Engineer: The target is a resolvase/invertase-type recombinase catalytic domain-containing protein from Amycolatopsis, possibly just one domain of it.

Target sequence: MTEMTWLYNPAERGQSAEAWAIYRELFTKGITAAYIDLNDIGWNGDRQLSLRNFAALWRTYAAAGARHLVVFGGAADGEVAREYAALVPDAVLTVRRV

Starting antibody Fv: VH: QVQLVQSGAEVKKPGASVKVSCKASGYSIANDFISWVRQAPGQGLEWMGVIVPNVGTEYAQKLQGRVTMTTDTSTSTAYMELRSLRSDDTAVYYCARLLTIRDVVWGQGTTVTVSS VL: DIQMTQSPSSLSASVGDRVTITCRASEDVDDVLSWYQQKPGKAPKLLIYAADKLQTGVPSRFSGSGSGTDFTLTISSLQPEDFATYYCQQLKSGFTFGQGTKLEIK

Computed backbone of the complex, before any changes:
């Protein structure tokens, strides 16, 4: 089971105070986190390429021991979040507006 | 096995800046806490700040405004830049990689000497 | 920043002695506290993490206890290789260190 936290803020880019808080909490619990900013992989451009890049990044991070994935950016649209979450095996998705 | 290799010793004049590098061999730092710690001659360890690549930074209050920590994940290298150097910035500067509270690796240290 | 205060600042002891070093945090740090050993010219070595958990490869004569604001490192029977400087570090907010405790041969 992989916890996946989707941080949405349409007014801010690259800001991740909530991601920082998640990293700090997981650090004390001995849980390795990973971070993907959807703006860095072009989610608003070629969606299929972005999905492939997302899956590849997660596979790399999971192989390195990541058990929690934080995603930043994109719309609060649950369908978009579910589309990306489907690429993470056994994902439990939580969406937070930040 | 993760190793952190830091850049070589530096001698600087007051008012200058120094940028110390910390390279992880054979390992990605993308998910890591990279902490910077310094130790003045005969003194204790002083935490300077920490960075998680692309996620955030936290700097010690004493150094806020004078320190910048960055990373280049494509080369698995972390950087610490200290500006407006003073003689009391003379120290050995360490990087440390923390994946979790127990998974810690230290660099070998970089001596920075600030003298006129 | 959370301030960490160690006691004592220095200590003389003999091989075989039991040694106790304390650390007090200015705020509650839960159990997010590590103990380090440092010898001259070397990077610090992690001994104890999460207040009371022994790092791999560290002898069992080292132990840690405490939570919240008051923490203790104990060396049950000093060995010659234990003469060093010891630091506590909290990692709950910032990663600040205590001022250190120098352990010397009597």
């Amino acid at each position: 089971m992989t916890e996946m936290t989707w941080l949405y803020n349409p007014a801010e880019r690259g800001q991740s105070a909530e991601a920082w808080a998640i990293y700090r909490e997981l650090f004390t619990k001995g849980i390795t986190a990973a971070y993907i900013d959807l703006n860095d992989i072009g989610w608003n451009g070629d969606r299929q390429l972005s999905l492939r890049n997302f899956a590849a990044l997660w596979r790399t991070y999971a192989a390195a021991g990541a058990r929690h994935l934080v995603v930043f950016g994109g719309a609060a649209d649950g369908e978009v979040a579910r589309e990306y979450a489907a690429l993470v095996p056994d994902a439990v998705l939580t969406v937070r507006r930040v | 096995q993760v190793q952190l290799v830091q850049s070589g010793a530096e001698v600087k004049k007051p008012g200058a800046s120094v940028k110390v590098s910390c390279k992880a061999s054979g390992y990605s730092i993308a998910n890591d806490f990279i902490s910077w710690v310094r130790q003045a001659p005969g003194q204790g360890l002083e935490w300077m700040g920490v960075i998680v690549p692309n996620v955030g930074t936290e700097y010690a209050q004493k150094l806020q405004g004078r320190v910048t920590m960055t990373t280049d994940t494509s080369t698995s290298t972390a950087y610490m830049e200290l500006r407006s150097l003073r003689s009391d910035d003379t120290a050995v500067y360490y990087c440390a990689r923390l994946l979790t509270i127990r998974d810690v690796v230290w660099g070998q240290g970089t001596t920075v000497t600030v003298s006129s | 920043d959370i301030q960490m205060t160690q006691s004592p600042s220095s200590l003389s002891a003999s091989v075989g002695d039991r040694v106790t070093i304390t650390c007090r945090a200015s705020e509650d740090v839960d159990d997010v506290l590590s103990w380090y050993q440092q010898k001259p010219g070397k990077a610090p070595k992690l001994l104890i993490y999460a207040a009371d958990k022994l790092q791999t490869g560290v002898p069992s004569r080292f132990s840690g206890s405490g939570s919240g604001t008051d923490f203790t490192l104990t060396i049950s029977s000093l060995q010659p290789e234990d003469f060093a400087t010891y630091y506590c570090q909290q990692l709950k907010s910032g990663f600040t260190f205590g001022q250190g405790t120098k352990l010397e041969i009597k």

Numbering is sequential along each chain. How does this design sit?

Analyst: Largely against a target helix bearing Trp20, Tyr23, Arg24 and Phe27. Heavy-chain Phe33 packs against that row, Val50, Val52 and Val55 gather around the target's Trp20, and Leu98 and Ile101 meet its Phe27. Heavy-chain Asn31 reaches target Ala34 and Tyr61. The backbones of light-chain Leu91 and Lys92 hydrogen-bond to target Arg24, which also pairs with heavy-chain Glu58. All structures and outcomes here are computed, with no experiment behind them.

Engineer: What happens with heavy-chain Leu98Asp/Thr100Ser/Ile101Pro and light-chain Ser93Lys?

Analyst: Predicted affinity falls sharply, and no reliable pose emerges. Heavy-chain Leu98 and Ile101 normally cover target Phe27. A charged aspartate and a backbone-constraining proline probably suit that aromatic patch poorly, though the changes cannot be judged separately.

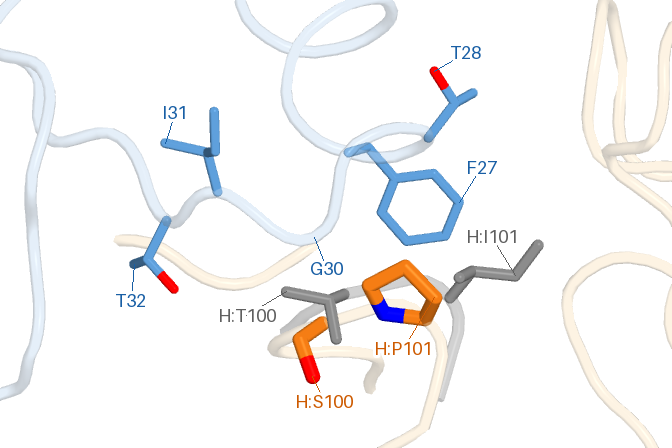
Heavy-chain Thr100Ser/Ile101Pro overlaid on the earlier pose near target Phe27 and Gly30, with old side chains gray, new ones orange and target residues blue. These views use one predicted model apiece and draw its polar contacts as dashes; the text goes by what most predictions agree on, which may be fewer bonds.

Engineer: And heavy-chain Ala30Trp/Val50Arg/Gly56Phe/Thr57Trp?

Analyst: It scores far below the starting design, with no trustworthy placement. Heavy-chain Val50 loses its nonpolar character beside target Trp20, while large rings replace small residues that only graze target Trp20 or Tyr61. Crowding is a plausible cause.

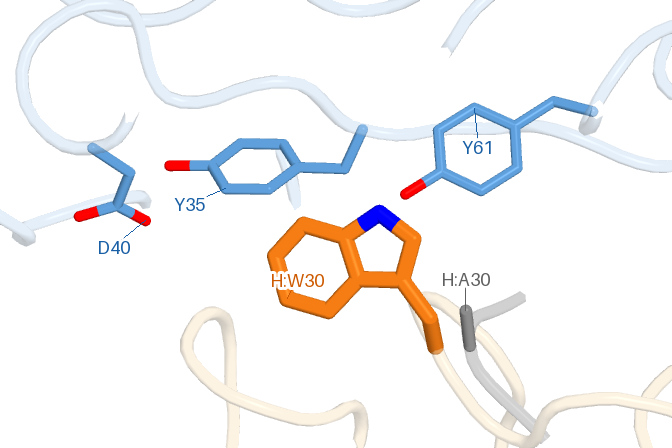
Heavy-chain Ala30Trp superimposed on the earlier pose, beside target Tyr35, Asp40 and Tyr61.

Engineer: How about heavy-chain Leu99Val with light-chain Val32Gln?

Analyst: The pair is predicted to bind much more weakly. Heavy-chain 99 still touches target Thr32, and light-chain 32 still touches target Thr28, so the contacts leave the drop unexplained.

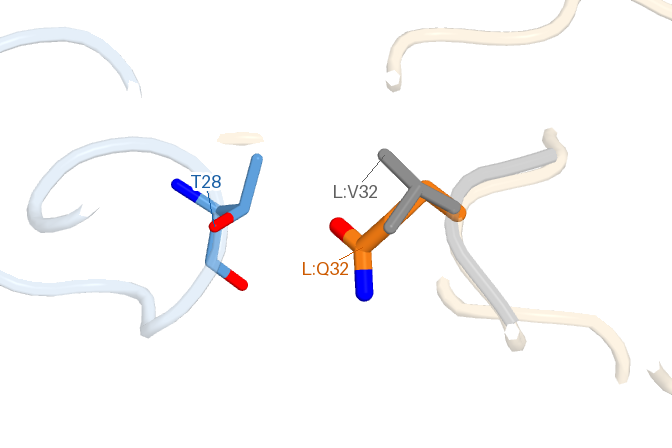
Light-chain Val32Gln next to target Thr28.

Engineer: What does heavy-chain Phe33Tyr/Leu99Gln do?

Analyst: Predicted affinity rises, and this becomes the running best. Heavy-chain Tyr33 gives up target Trp20 but keeps its packing on Tyr23, Arg24 and Phe27, adding hydrogen bonds to the backbone of Tyr23 and Arg24. Heavy-chain Gln99 stays against target Thr32, and Thr100 picks up target Ile31. The new hydroxyl may help anchor the ring, but this trial cannot divide the credit.

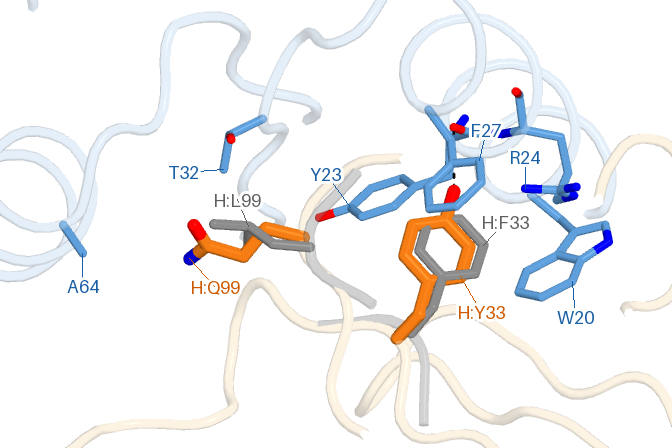
Heavy-chain Phe33Tyr/Leu99Gln with target Trp20, Tyr23, Arg24, Phe27 and Thr32.

Engineer: Building on that, what about heavy-chain Ala30Asn?

Analyst: The predicted effect is negative. In the running best, heavy-chain Ala30 rests on target Tyr61, whereas the asparagine finds no lasting partner. Heavy-chain Asn31 gains hydrogen bonds to target Tyr23 and the Tyr35 backbone, but Thr100 loses target Ile31. In this setting, the lost packing seems to outweigh the gains.

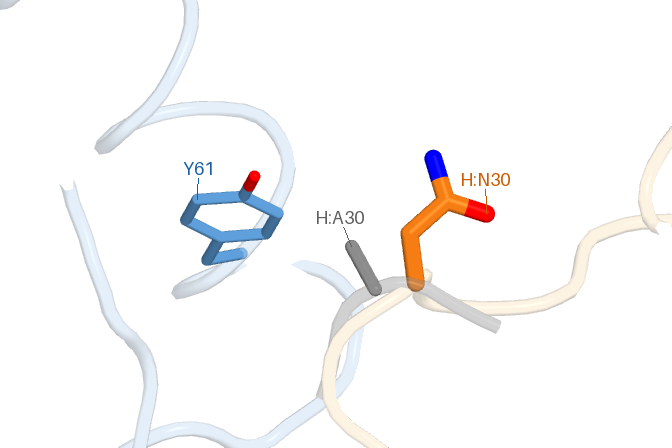
Heavy-chain Ala30Asn and target Tyr61.

Engineer: Take heavy-chain Val50Ile/Asn54Val/Thr100Phe with light-chain Lys92Ala. How does it fare?

Analyst: Far below the running best, with no dependable pose. The original heavy-chain residues contact target Trp20, Gln15, Gly30 and Ile31, and light-chain Lys92 bonds to target Arg24 through its backbone. Phenylalanine might be too bulky against the Gly30 loop, but that is conjecture.

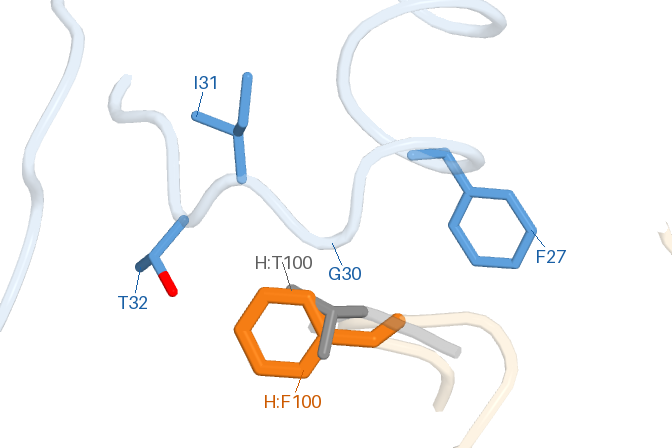
Heavy-chain Thr100Phe near target Phe27, Gly30, Ile31 and Thr32.

Engineer: What comes of heavy-chain Asn31Arg/Asn54His?

Analyst: A steep fall in predicted affinity. Heavy-chain Arg31 leaves target Ala34 and Tyr61 for Tyr35 and a salt bridge with Asp40, and heavy-chain Ala30 also loses Tyr61. Heavy-chain His54 preserves the backbone hydrogen bond to target Gln15. The charge pair may be a poor trade for the Tyr61 patch.

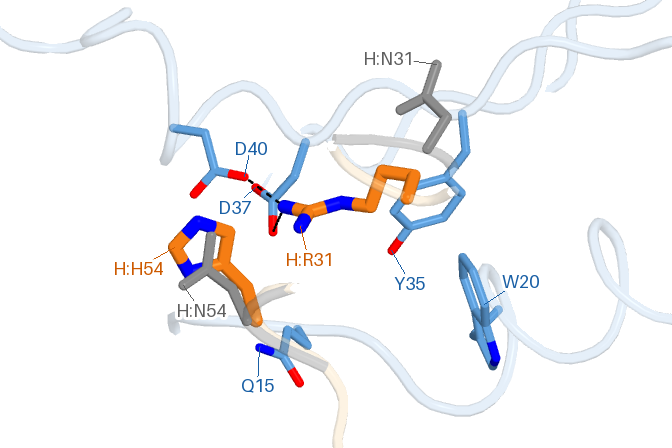
Heavy-chain Asn31Arg/Asn54His near target Gln15, Tyr35 and Asp40, with the old binder overlaid on the new pose.

Engineer: And heavy-chain Asn54Lys alone?

Analyst: It is predicted to bind more tightly and is carried forward. Heavy-chain Lys54 exchanges the Gln15 bond for packing on target Tyr35 and a salt bridge with Asp40. Heavy-chain Asn31 keeps its packing and gains a hydrogen bond to the target's Tyr35 backbone, while Tyr33 regains target Trp20. From here, a long, positive side chain can apparently reach Asp40 without sacrificing the Tyr61 patch.

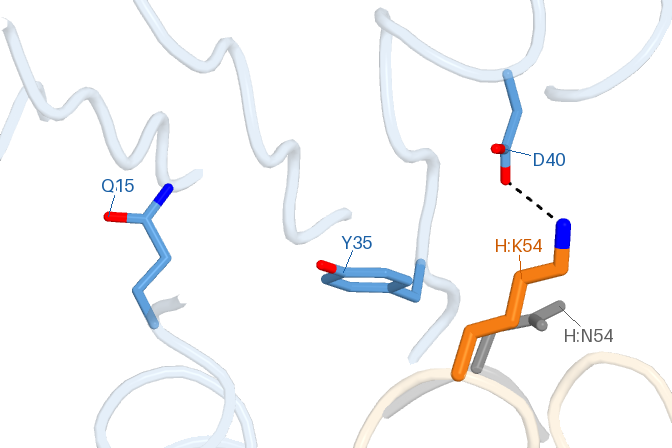
Heavy-chain Asn54Lys with target Gln15, Tyr35 and Asp40.

Engineer: Where does heavy-chain Ala30Phe/Val52Glu/Val55Trp/Gln99Phe land?

Analyst: It scores far below the running best. Heavy-chain Glu52 only brushes target Trp20, and Trp55 lies on target Ala17 and Trp20, abandoning Ala19, Tyr23 and Tyr35. Heavy-chain Phe30 moves from target Tyr61 to Leu57, and Phe99 leaves target Thr32. Heavy-chain Asn31 loses its packing and Tyr33 its hydrogen bond, suggesting that added bulk and charge displace the binder.

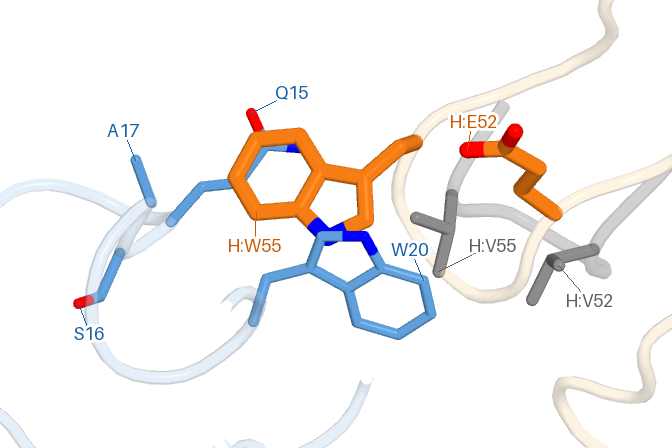
Heavy-chain Val52Glu/Val55Trp near target Ser16, Ala17 and Trp20, with the old binder superimposed on the new pose.

Engineer: What about heavy-chain Tyr33Met/Thr100Asp?

Analyst: The predicted effect is strongly negative, even though heavy-chain Glu58 recovers its salt bridge with target Arg24. Heavy-chain Met33 still touches target Tyr23, Arg24 and Phe27, but loses Trp20 and the backbone hydrogen bond. Heavy-chain Asp100 stays on target Gly30, now bringing a charge. Either change could be costly.

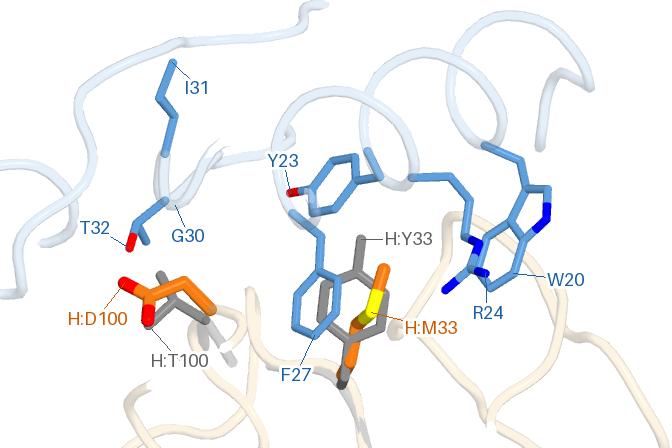
Heavy-chain Tyr33Met/Thr100Asp with target Trp20, Tyr23, Arg24, Phe27 and Gly30.

Engineer: How does heavy-chain Val55Phe/Gly56Ile do alongside light-chain Val32Met/Leu91Ile?

Analyst: Predicted binding is far weaker, and the pose is uncertain. Heavy-chain Val55 normally nestles among target Ala19, Trp20, Tyr23 and Tyr35, where a ring may not fit. The light-chain changes alter residues facing target Arg24, Phe27 and Thr28, so the cause could also lie there.

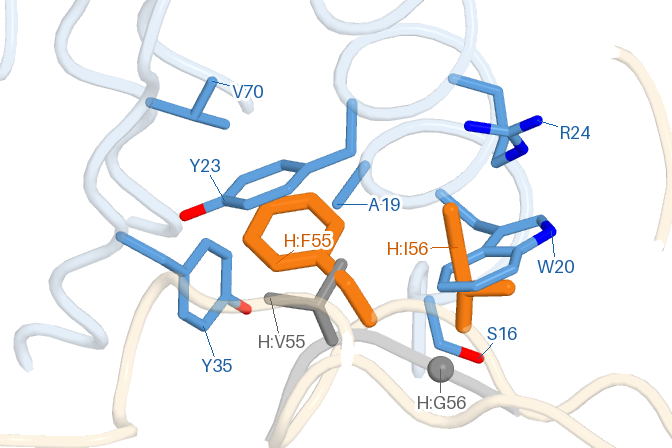
Heavy-chain Val55Phe/Gly56Ile overlaid on the earlier pose, near target Ala19, Trp20, Tyr23 and Tyr35.

Engineer: And heavy-chain Tyr27Pro/Asn31Lys/Gly56Phe with light-chain Leu91Pro?

Analyst: Predicted affinity drops a long way. Heavy-chain Lys31, like the earlier arginine, trades target Ala34 and Tyr61 for a salt bridge with Asp40. Light-chain Pro91 keeps its backbone bond to target Arg24 but loses Phe27. Heavy-chain Phe56 gains target Trp20 as Val50 loses it, Tyr33 loses target Tyr23, and position 27 has no stable contact either way. The damage may be shared.

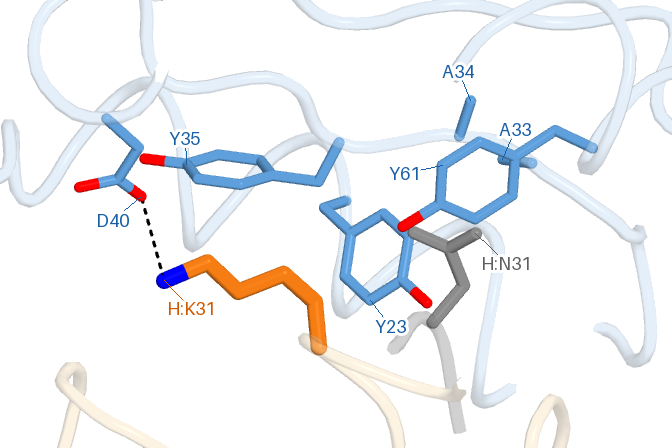
Heavy-chain Asn31Lys among target Ala34, Tyr35, Asp40 and Tyr61.

Engineer: What does heavy-chain Val55Arg do by itself?

Analyst: It is predicted to bind much more weakly. The arginine hydrogen-bonds to target Gln15 and still touches Trp20, but leaves Ala19, Tyr23 and Tyr35. Heavy-chain Ile101 makes new contacts, yet Asn31 loses its packing and Tyr33 its hydrogen bond. Together with the tryptophan and phenylalanine variants, this suggests a site suited to a compact, nonpolar side chain.

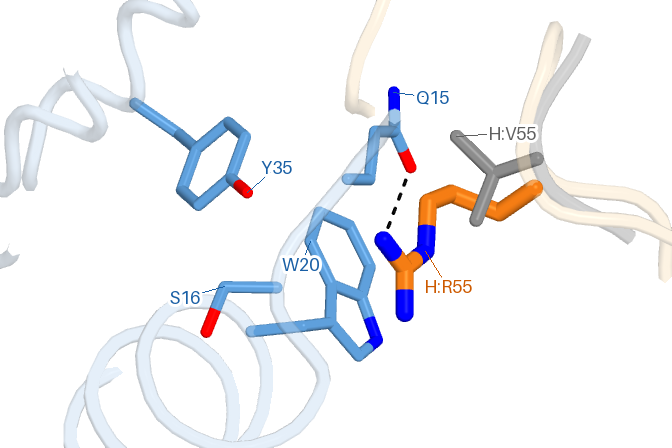
Heavy-chain Val55Arg near target Gln15, Trp20 and Tyr35, with the old binder placed on the new pose.

Engineer: And the reversion, heavy-chain Tyr33Phe?

Analyst: It scores far below the running best. The ring still packs on target Trp20, Tyr23 and Phe27, but the Arg24 contact and the hydrogen bond to the Tyr23 backbone disappear. Only the hydroxyl is removed, so this is good evidence that it matters here, and it fits the methionine result.

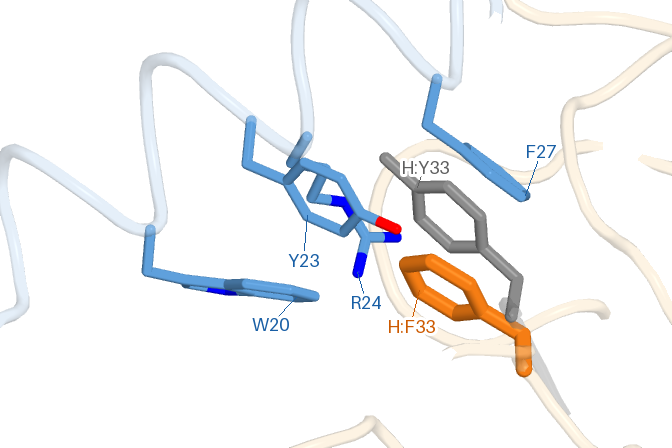
Heavy-chain Tyr33Phe against target Trp20, Tyr23, Arg24 and Phe27.

Engineer: What is the outcome for heavy-chain Ala30Asn/Asn31Leu/Thr57Gln/Ile101Met?

Analyst: The predicted effect is positive, making this the running best. Heavy-chain Leu31 gives up the Tyr35 hydrogen bond but spreads across target Thr32, Ala34, Tyr61 and Ala64, a largely nonpolar patch that plausibly suits leucine. Heavy-chain Asn30, unfavorable alone earlier, now rests on target Tyr61. Heavy-chain Gln57 only skims target Trp20, Met101 keeps target Phe27, and Thr100 loses target Gly30. No single change can be credited.

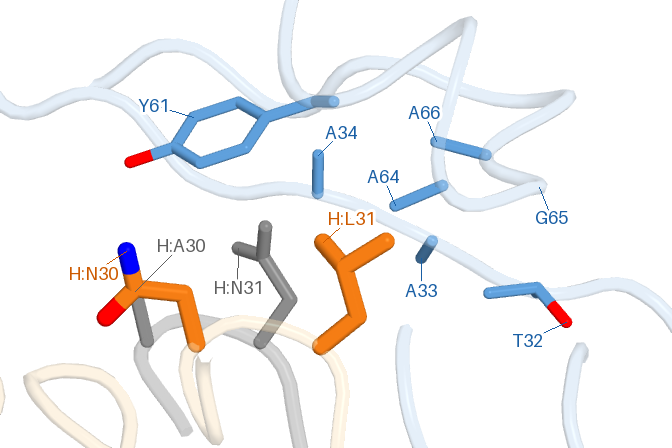
Heavy-chain Ala30Asn/Asn31Leu with target Thr32, Ala34, Tyr61 and Ala64.

Engineer: Which design is best overall?

Analyst: That one, with heavy-chain Ala30Asn/Asn31Leu/Phe33Tyr/Asn54Lys/Thr57Gln/Leu99Gln/Ile101Met and the original light chain. It is predicted to bind far more tightly than the start, with a confidently modelled interface.

Final design: VH: QVQLVQSGAEVKKPGASVKVSCKASGYSINLDYISWVRQAPGQGLEWMGVIVPKVGQEYAQKLQGRVTMTTDTSTSTAYMELRSLRSDDTAVYYCARLQTMRDVVWGQGTTVTVSS VL: DIQMTQSPSSLSASVGDRVTITCRASEDVDDVLSWYQQKPGKAPKLLIYAADKLQTGVPSRFSGSGSGTDFTLTISSLQPEDFATYYCQQLKSGFTFGQGTKLEIK

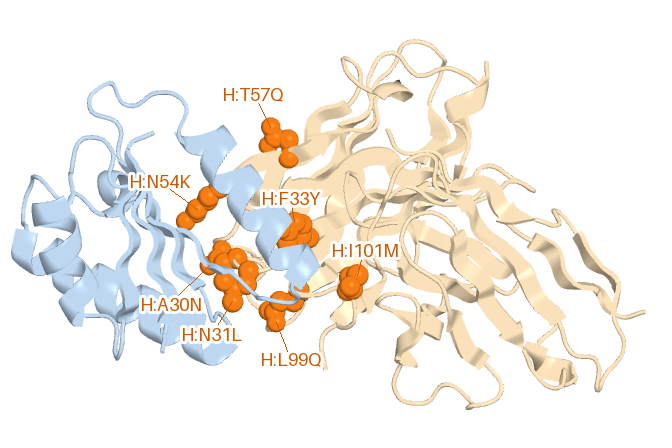
The whole final complex, with the target pale blue, the binder pale orange and side chains that differ from the start as orange spheres.

Engineer: So what does this target want from a binder?

Analyst: The predictions favor tyrosine at heavy-chain 33, packing along the target helix and hydrogen-bonding to its Tyr23 backbone. They favor compact, nonpolar residues at heavy-chain 50, 52 and especially 55, around target Trp20. Lysine suits heavy-chain 54, where it lies on target Tyr35, although its Asp40 salt bridge is absent from the final model.

With less direct evidence, they favor leucine at heavy-chain 31 on the Ala34 and Tyr61 patch, and glutamine at heavy-chain 99, which ends up against target Thr32 and hydrogen-bonded to the Ala64 backbone. Target Phe27 stays covered by nonpolar residues at heavy-chain 98 and 101 and light-chain 91 and 95, while the backbone at light-chain 91 and 92 holds target Arg24.

They disfavor removing the heavy-chain Tyr33 hydroxyl or putting arginine at heavy-chain 55. Judging from combined changes, they also disfavor large rings at heavy-chain 30 or 55, and a positive charge at heavy-chain 31 that gains a salt bridge at the expense of packing.